# Engineering a nanobody against DNA polymerase subunit beta

The target was bacterial DNA polymerase subunit beta.

Target sequence: MWKRNGLGEKEMKRQEIIRKILENEKNIRDLGVETLFLFGSAVRGDLLPESDIDILVSFAVPADYRKYINLKFFLEEILDRPVDLVMESALKPRIRKKVESEMIRVA

Starting nanobody, numbered sequentially along the chain: QVQLQESGGGTVQPGGSLKLSCSAAPEFDFSSYVMGWFRQAPGQEREFVAGIGKSGRFAYYADSVKGRFTISRDNAMNAVYLQMNSVKAEDTAVYYCAALRRLGGIFDPEKYDYWGQGTQVTVSS

Backbone model:
Amino acid sequence: MWKRNGLGEKEMKRQEIIRKILENEKNIRDLGVETLFLFGSAVRGDLLPESDIDILVSFAVPADYRKYINLKFFLEEILDRPVDLVMESALKPRIRKKVESEMIRVA
Amino acid sequence: QVQLQESGGGTVQPGGSLKLSCSAAPEFDFSSYVMGWFRQAPGQEREFVAGIGKSGRFAYYADSVKGRFTISRDNAMNAVYLQMNSVKAEDTAVYYCAALRRLGGIFDPEKYDYWGQGTQVTVSS
Repeated sequence: MWKRNGLGEKEMKRQEIIRKILENEKNIRDLGVETLFLFGSAVRGDLLPESDIDILVSFAVPADYRKYINLKFFLEEILDRPVDLVMESALKPRIRKKVESEMIRVA
Repeated sequence: QVQLQESGGGTVQPGGSLKLSCSAAPEFDFSSYVMGWFRQAPGQEREFVAGIGKSGRFAYYADSVKGRFTISRDNAMNAVYLQMNSVKAEDTAVYYCAALRRLGGIFDPEKYDYWGQGTQVTVSS
């Protein structure tokens, strides 16, 4: 339930992102995904209009560029928002603790 | 039953420009499909050139054409386009328009549901 204040609206936006990902879980698995996490402004509830949705991915086997782009495009299409898709192996040490402390598993 | 049709092919000089179009009968709703351009040179397999999402908001390109080619679509006109700039000899091929219903596999020709007949692009001096 969403409605009257910013807390309801930000929870609604996060729930909508999660719902769309869950509705497509089989297709996401078929793209080679082992785990998928949401982090950044979408989790914190300060996602600006048209800003990227931050998603952290681990693939079941090492991904090539095509597999990465296939997933990025798929997520952008189902979410209708730009996606900043970060591979777990590419997560920089400087921000790793912050990402891991806030991230929510969505697949 | 569904017939995609490419147009705009022809001969162009290296460094020149050409715009390809793809259209379909009115009953084919382009807005329900991811659209792609593929190409095939003699003796080679069909290769991905560019793909564009259902709304036209997200597009992806093969490395060999990035910065030179632009894919776009006009869902109201039921059309998709490939603007080819700064063309090179290696761009010589038959270009195919294709439609993808199910997301995933934008690069994979075997995943695409409908194909046009192709239009020849020849880059020669």

Every structure and binding outcome below was computed rather than measured.

## Mutant 1

Binder arginine 57 to aspartate, phenylalanine 58 to isoleucine and tyrosine 60 to lysine: a large predicted impairment. The starting nanobody remained the reference, the best design so far.

In its CDR2 loop, Arg57 formed a salt bridge with target Asp80, Phe58 lay against target Phe73, Glu76, Asp80, Arg81 and Pro82, and Tyr60 met target Ile69, Lys72, Phe73 and Glu76. The mutant could not be placed reliably. Charge repulsion and lost aromatic packing were both plausible causes.

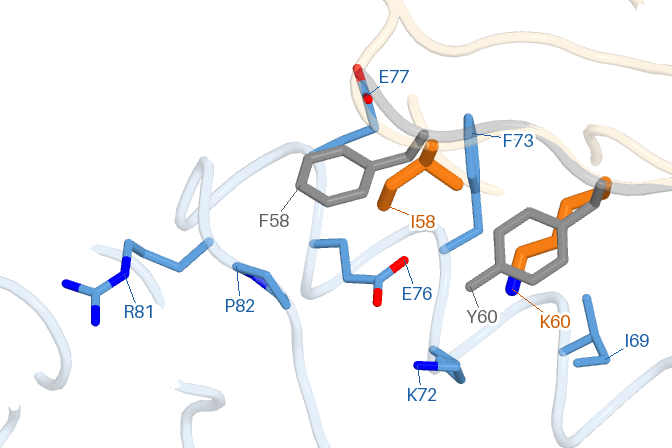
Phenylalanine 58 to isoleucine and tyrosine 60 to lysine, overlaid on the reference pose, with old side chains gray, new ones orange and target residues, including Ile69, Phe73 and Glu76, blue. Each close-up shows one of several predicted models, with close polar atoms joined by dashes; only those that persist from model to model count as bonds in the text.

## Mutant 2

According to the structural model, phenylalanine 58 to arginine greatly decreased binding, and the edit was dropped.

A flexible, charged chain replaced the ring that had spanned the target surface from Phe73 to Pro82. No trustworthy pose emerged, so it could only be inferred that arginine failed to make up for the ring's packing in this background.

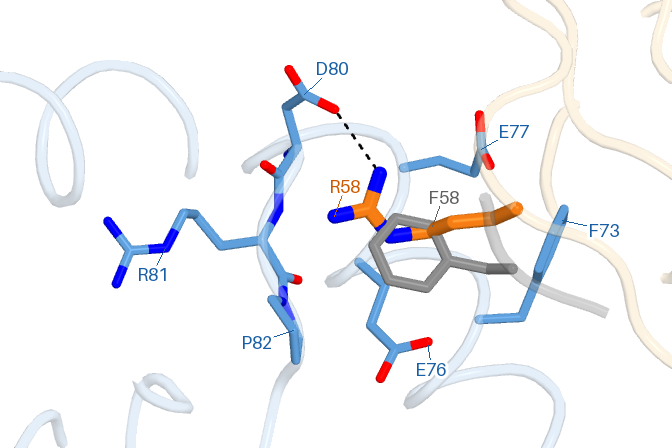
Phenylalanine 58 to arginine, beside target Phe73, Glu76 and Asp80.

## Mutant 3

With phenylalanine 107 to leucine, the target was expected to be held more tightly. This mutant became the reference.

In CDR3, Phe107 had rested on target Arg66, Ile69 and Asn70. Leucine kept the packing on Arg66 and Ile69 and added backbone hydrogen bonds to Arg66 and Asn70. Binder Asp108 also gained a hydrogen bond to target Asn70, although binder Phe58 left target Phe73. The smaller side chain may have let the loop settle closer to the helix.

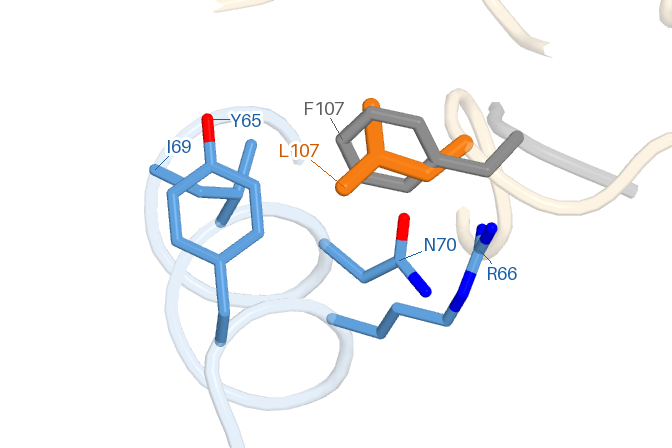
Phenylalanine 107 to leucine, beside target Arg66, Ile69 and Asn70.

## Mutant 4

Against the reference, the aspartate 108 to tyrosine mutant lost on predicted affinity and was discarded.

Aspartate had made a salt bridge with target Arg66 and a hydrogen bond to target Asn70. Tyrosine merely leaned on both. A neutral ring was apparently a poor substitute for a carboxylate beside this positively charged, polar patch.

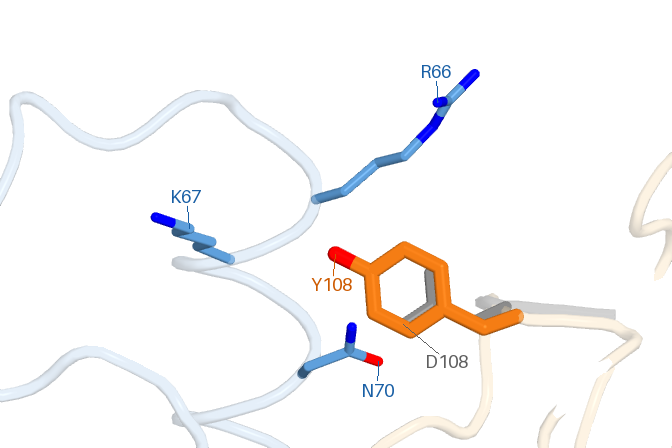
Aspartate 108 to tyrosine, beside target Arg66, Lys67 and Asn70.

## Mutant 5

Isoleucine 52 to leucine and arginine 57 to lysine: a probable wash for modelled binding. The reference stood.

Either residue at 52 only grazed target Phe73. Lysine lost arginine's salt bridge to target Glu50 but retained the salt bridge and backbone contact with target Asp80, suggesting that either positive side chain could serve. Elsewhere, binder Arg102 gained a hydrogen bond to target Asn27.

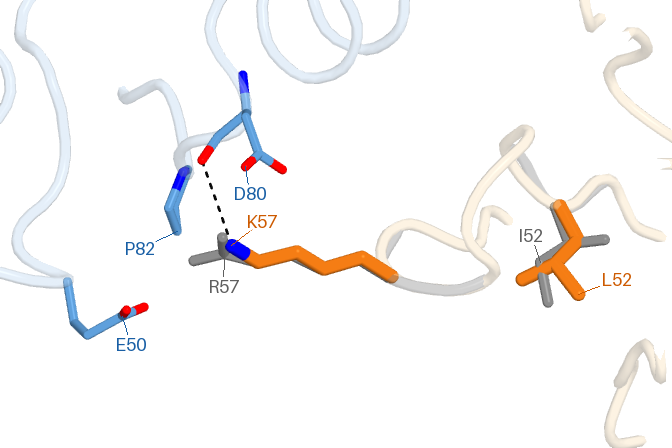
Arginine 57 to lysine and isoleucine 52 to leucine, with target Glu50, Asp80 and Pro82.

## Mutant 6

In the model, glycine 104 to leucine, glycine 105 to methionine and leucine 107 to aspartate together decreased binding. None was kept.

Position 104 still made little contact, while Met105 added packing on target Arg66 and Asn70. Asp107 formed a salt bridge with that arginine but gave up target Ile69, and binder Asp108 lost its hydrogen bond to target Asn70. Losing hydrophobic contact or glycine flexibility may have outweighed the new charge pair.

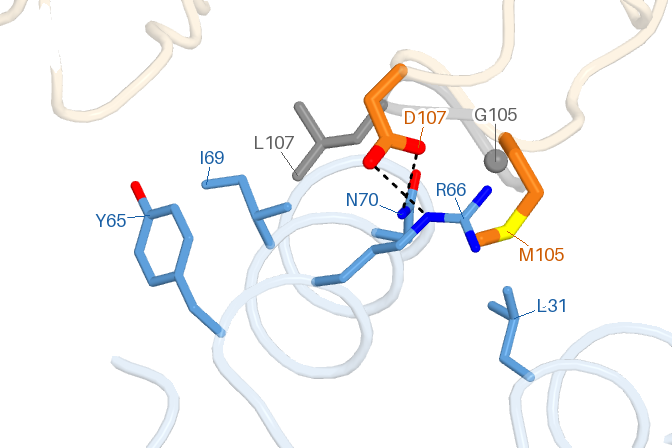
Leucine 107 to aspartate and glycine 105 to methionine, beside target Arg66, Ile69 and Asn70.

## Mutant 7

Were glycine 53 to isoleucine, phenylalanine 58 to tyrosine and isoleucine 106 to histidine adopted, the predicted hold on the target would be far weaker. They were set aside.

In the reference, binder Gly53 sat near target Phe73 and Glu77, Phe58 covered target Glu76 and the adjoining loop, and Ile106 touched target Phe73. Added bulk or polarity could have disturbed this arrangement, but the mutant's position was too uncertain to tell.

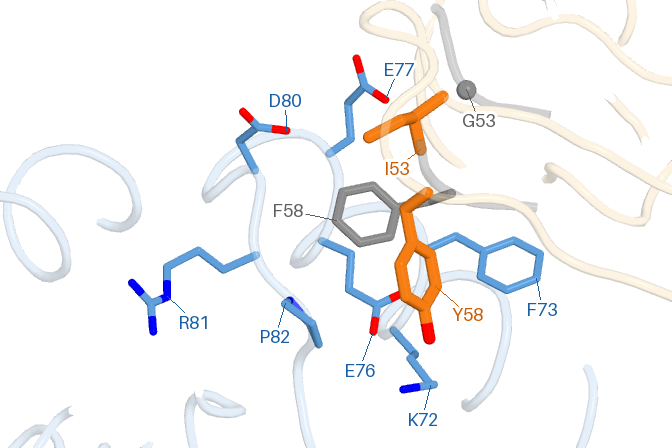
Phenylalanine 58 to tyrosine and glycine 53 to isoleucine, beside target Phe73, Glu76 and Glu77.

## Mutant 8

Compared with the reference, the mutant carrying phenylalanine 58 to isoleucine and leucine 107 to phenylalanine lost heavily on computed affinity and was rejected.

Ile58 reached target Phe73 and Glu76 but not the target loop from Asp80 to Pro82. Restoring Phe107 removed the hydrogen bonds gained in mutant 3. Since that reversal undid only a moderate gain, the shorter, branched residue at 58 probably added to the loss.

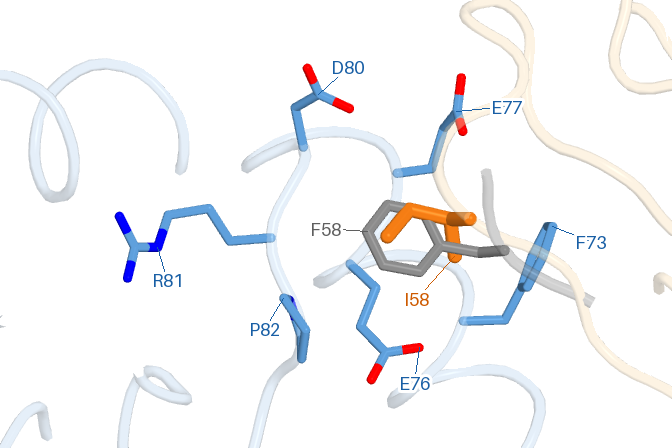
Phenylalanine 58 to isoleucine, with target Phe73, Glu76 and Asp80 to Pro82.

## Mutant 9

Aspartate 108 to glutamate: no appreciable change in predicted binding. Aspartate stayed.

Glutamate reproduced the salt bridge with target Arg66 and the hydrogen bond to target Asn70. Set beside the tyrosine of mutant 4, this suggested that the acidic group mattered more than the length of its tether.

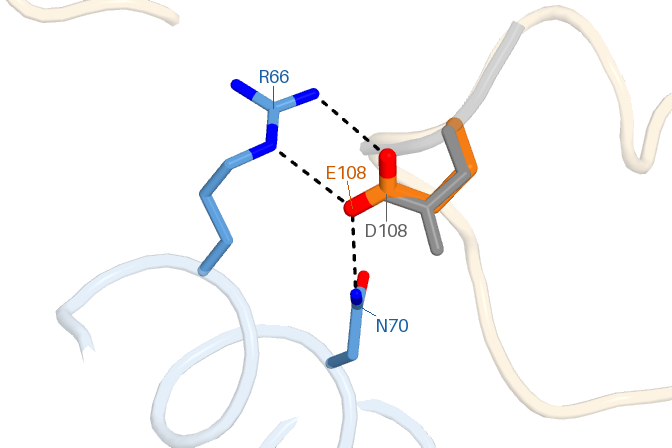
Aspartate 108 to glutamate, beside target Arg66 and Asn70.

## Mutant 10

The model indicated that phenylalanine 58 to tyrosine, leucine 103 to histidine and glycine 104 to tryptophan sharply decreased binding. The reference was retained.

Tyr58 hydrogen-bonded to the target backbone at Asp80 and Arg81, and Trp104 found new packing on target Asn27, Leu31 and Phe74. His103 kept leucine's contact with target Phe74 but lost Glu77. These changes did not explain so large a drop, and showed that new contacts need not mean a better design.

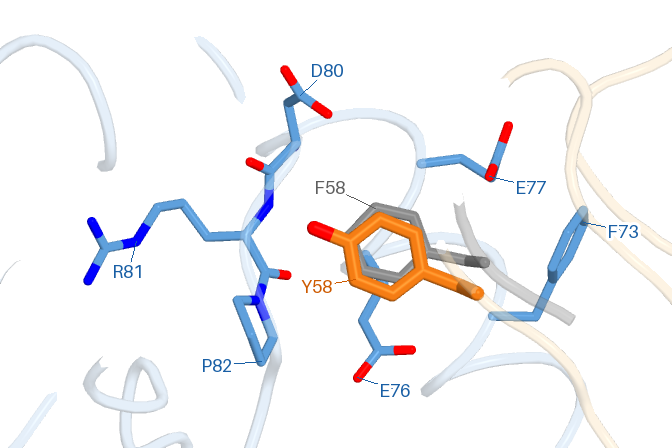
Phenylalanine 58 to tyrosine, beside target Glu76, Asp80, Arg81 and Pro82.

## Mutant 11

With phenylalanine 58 to arginine and glycine 105 to tyrosine, the target was predicted to be held more tightly. Both edits entered the reference.

Arg58 lay along target Phe73, Glu76, Glu77 and Arg81, and engaged target Asp80 through a salt bridge and a hydrogen bond to its backbone. Tyr105 reached target Leu31, which glycine had not. Binder Glu110 gained a salt bridge with target Arg66, while binder Arg57 and Leu107 each lost a hydrogen bond.

The same arginine had fared very badly in mutant 2. Its value therefore seemed to depend on the binder's Tyr105, Leu107 or both.

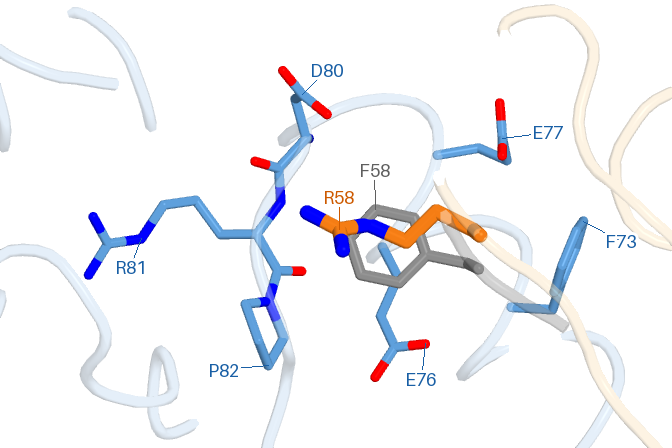
Phenylalanine 58 to arginine, beside target Glu76, Glu77 and Asp80.

## Mutant 12

Against the new reference, the arginine 57 to lysine mutant roughly tied on predicted affinity and was not adopted.

Lysine preserved the salt bridge with target Asp80 without arginine's additional packing. Binder Arg58 exchanged its contact with target Arg81 for a salt bridge with target Glu77. As in mutant 5, a positive charge at 57 appeared sufficient.

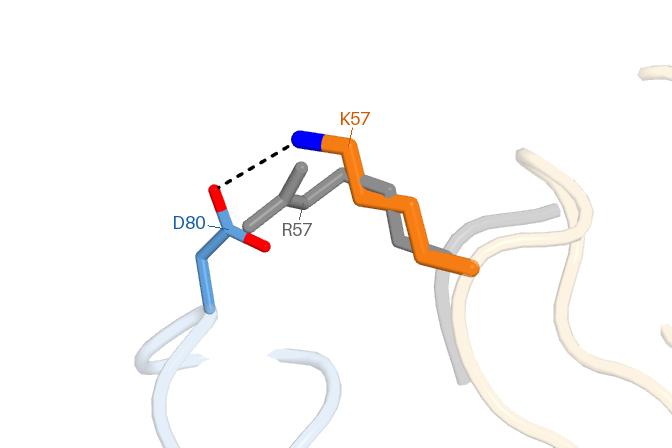
Arginine 57 to lysine, beside target Asp80.

## Mutant 13

Isoleucine 106 to glycine: a probable impairment of modelled binding. Isoleucine was kept.

The backbone hydrogen bond to target Asn70 survived, but the side chain's packing on target Phe73 vanished. Binder Tyr60 also left target Tyr65 and Ile69 for Phe73. A hydrophobic residue at 106 probably helped both to cover that ring and to restrain the loop.

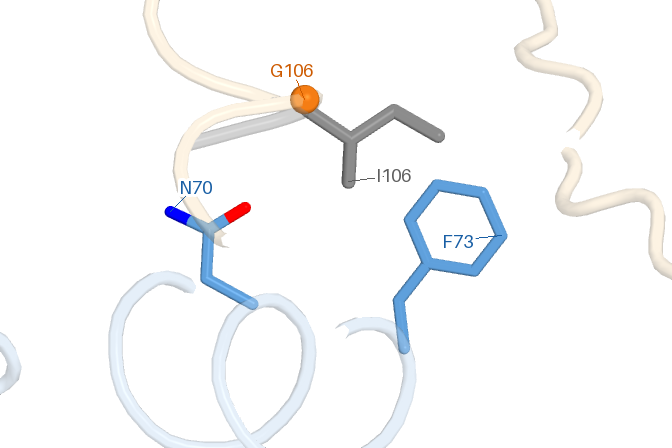
Isoleucine 106 to glycine, beside target Asn70 and Phe73.

## Mutant 14

According to the model, lysine 54 to histidine left binding essentially unaffected, and the reference did not change.

Both side chains only brushed target Glu77, so there was presumably little to lose. A new contact between binder Leu103 and target Phe73 brought no evident benefit.

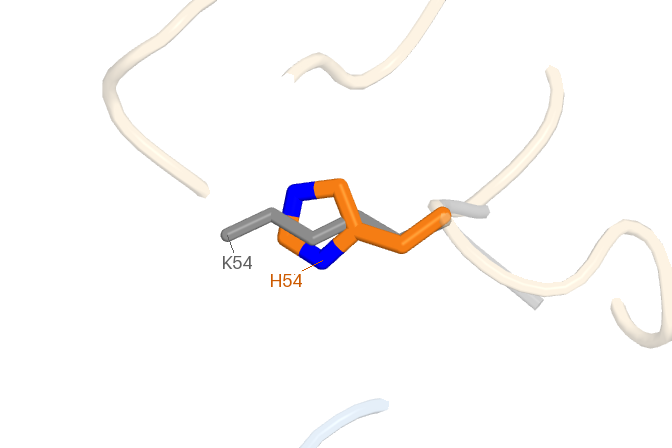
Lysine 54 to histidine, with no target residue near enough to be drawn.

## Mutant 15

With arginine 57 to lysine, leucine 103 to isoleucine and isoleucine 106 to leucine in place, a tighter hold on the target was expected. This mutant became the reference.

Each position kept its target partners: Asp80 for Lys57, Phe74 and Glu77 for Ile103, and Asn70 and Phe73 for Leu106. Target Glu77 gained a backbone hydrogen bond from binder Lys54 and a salt bridge from binder Arg58. Meanwhile, Arg58 left target Arg81, and binder Glu110 lost its salt bridge to target Arg66.

Lys57 alone had been neutral, so a subtler fit of the two hydrophobic residues was a reasonable guess, though neither was tested separately.

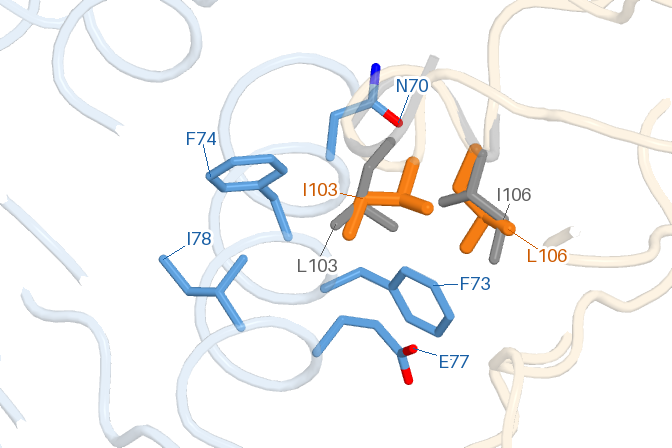
Leucine 103 to isoleucine and isoleucine 106 to leucine, beside target Asn70, Phe73, Phe74 and Glu77.

## Mutant 16

Set against this reference, the aspartate 108 to glutamate mutant came out about level on computed affinity and was not carried forward.

By now Asp108 scarcely reached target Arg66 and Asn70. The longer glutamate restored the salt bridge and hydrogen bond, perhaps at an offsetting cost in shedding water and fixing a flexible side chain.

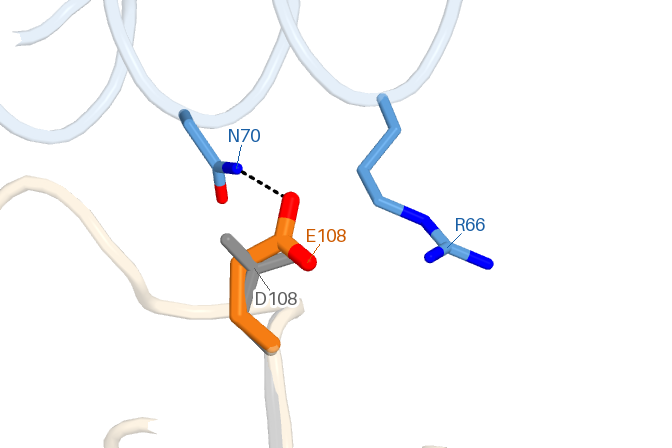
Aspartate 108 to glutamate, with target Arg66 and Asn70.

## Mutant 17

Tyrosine 105 to serine and leucine 107 to isoleucine: a severe predicted impairment. Both were rejected.

Serine lost the ring's contact with target Leu31. Ile107 retained target Arg66 and Asn70 but not Ile69. Binder Tyr60 also shifted from target Tyr65 and Ile69 to Phe73 and Glu76. Uncovering the hydrophobic Leu31 and Ile69 offered a likely explanation, though the share of each edit was unknown.

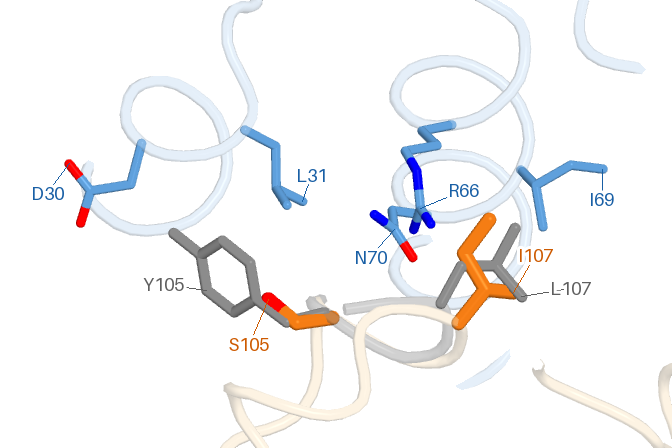
Leucine 107 to isoleucine and tyrosine 105 to serine, beside target Leu31, Arg66, Ile69 and Asn70.

## Mutant 18

As modelled, lysine 54 to histidine, isoleucine 103 to leucine and leucine 107 to glutamate greatly decreased binding. The reference stood.

No dependable complex was obtained. His54 and Leu103 had been tolerated earlier, so suspicion fell on Glu107, a charge where leucine had packed against target Arg66 and Ile69. That agreed with the aspartate in mutant 6, but neither acid was tried alone.

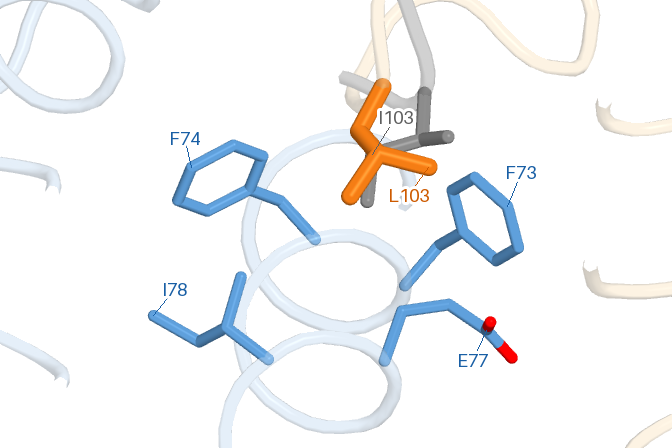
Isoleucine 103 to leucine, beside target Phe73, Phe74, Glu77 and Ile78.

## Mutant 19

Were tyrosine 60 to tryptophan, isoleucine 103 to tyrosine and tyrosine 105 to threonine adopted, the target would be held much more weakly, by prediction. They were discarded.

Trp60 packed on target Ile69 and Phe73 but lost the hydrogen bond to target Tyr65. Tyr103 kept its packing and hydrogen-bonded to target Glu77, which lost its bonds to binder Lys54 and Arg58. Thr105 hardly reached target Leu31. As in mutant 17, removing Tyr105 accompanied a large loss, although the other edits could have contributed.

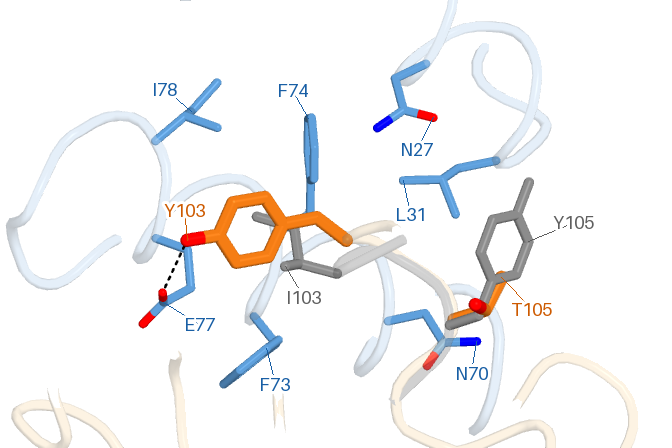
Isoleucine 103 to tyrosine and tyrosine 105 to threonine, beside target Leu31, Phe74 and Glu77.

## What the target wants from a binder

The best design was mutant 15, predicted to bind far better than the starting nanobody. It had acquired Lys57, Arg58, Ile103, Tyr105, Leu106 and Leu107.

Final sequence: QVQLQESGGGTVQPGGSLKLSCSAAPEFDFSSYVMGWFRQAPGQEREFVAGIGKSGKRAYYADSVKGRFTISRDNAMNAVYLQMNSVKAEDTAVYYCAALRRIGYLLDPEKYDYWGQGTQVTVSS

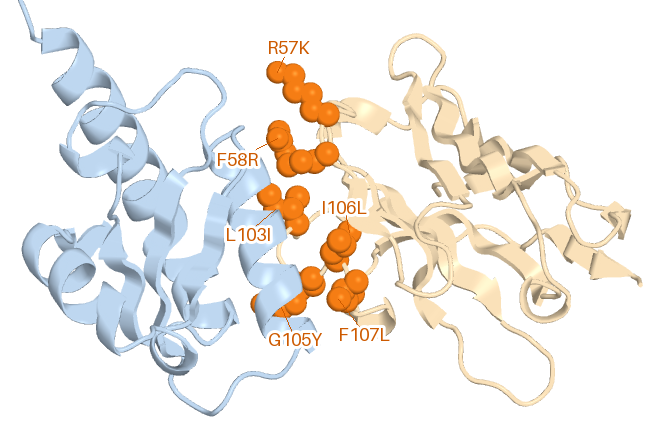
The final complex, with the target pale blue, the binder pale orange and side chains that differ from the start as orange spheres.

The predictions favored hydrophobic CDR3 side chains on the target's helices: isoleucine or leucine at 103 against target Phe74 and at 106 against target Phe73, tyrosine at 105 against target Leu31, and leucine at 107 against target Arg66 and Ile69. Backbone hydrogen bonds from 106 and 107 tied this loop to target Asn70, and either acidic residue suited 108.

In CDR2, they favored positive charge facing target Glu77 and Asp80: lysine or arginine at 57, and arginine at 58, though only alongside binder Tyr105 and Leu107. Binder Tyr60, against target Tyr65 and Ile69, and binder Val34, against target Phe73, filled out the interface.

The predictions argued against glycine at 106, tyrosine at 108 and phenylalanine at 107. Less certainly, because the edits came in groups, they also disfavored isoleucine or tyrosine at 58, small polar residues at 105, and acids or isoleucine at 107.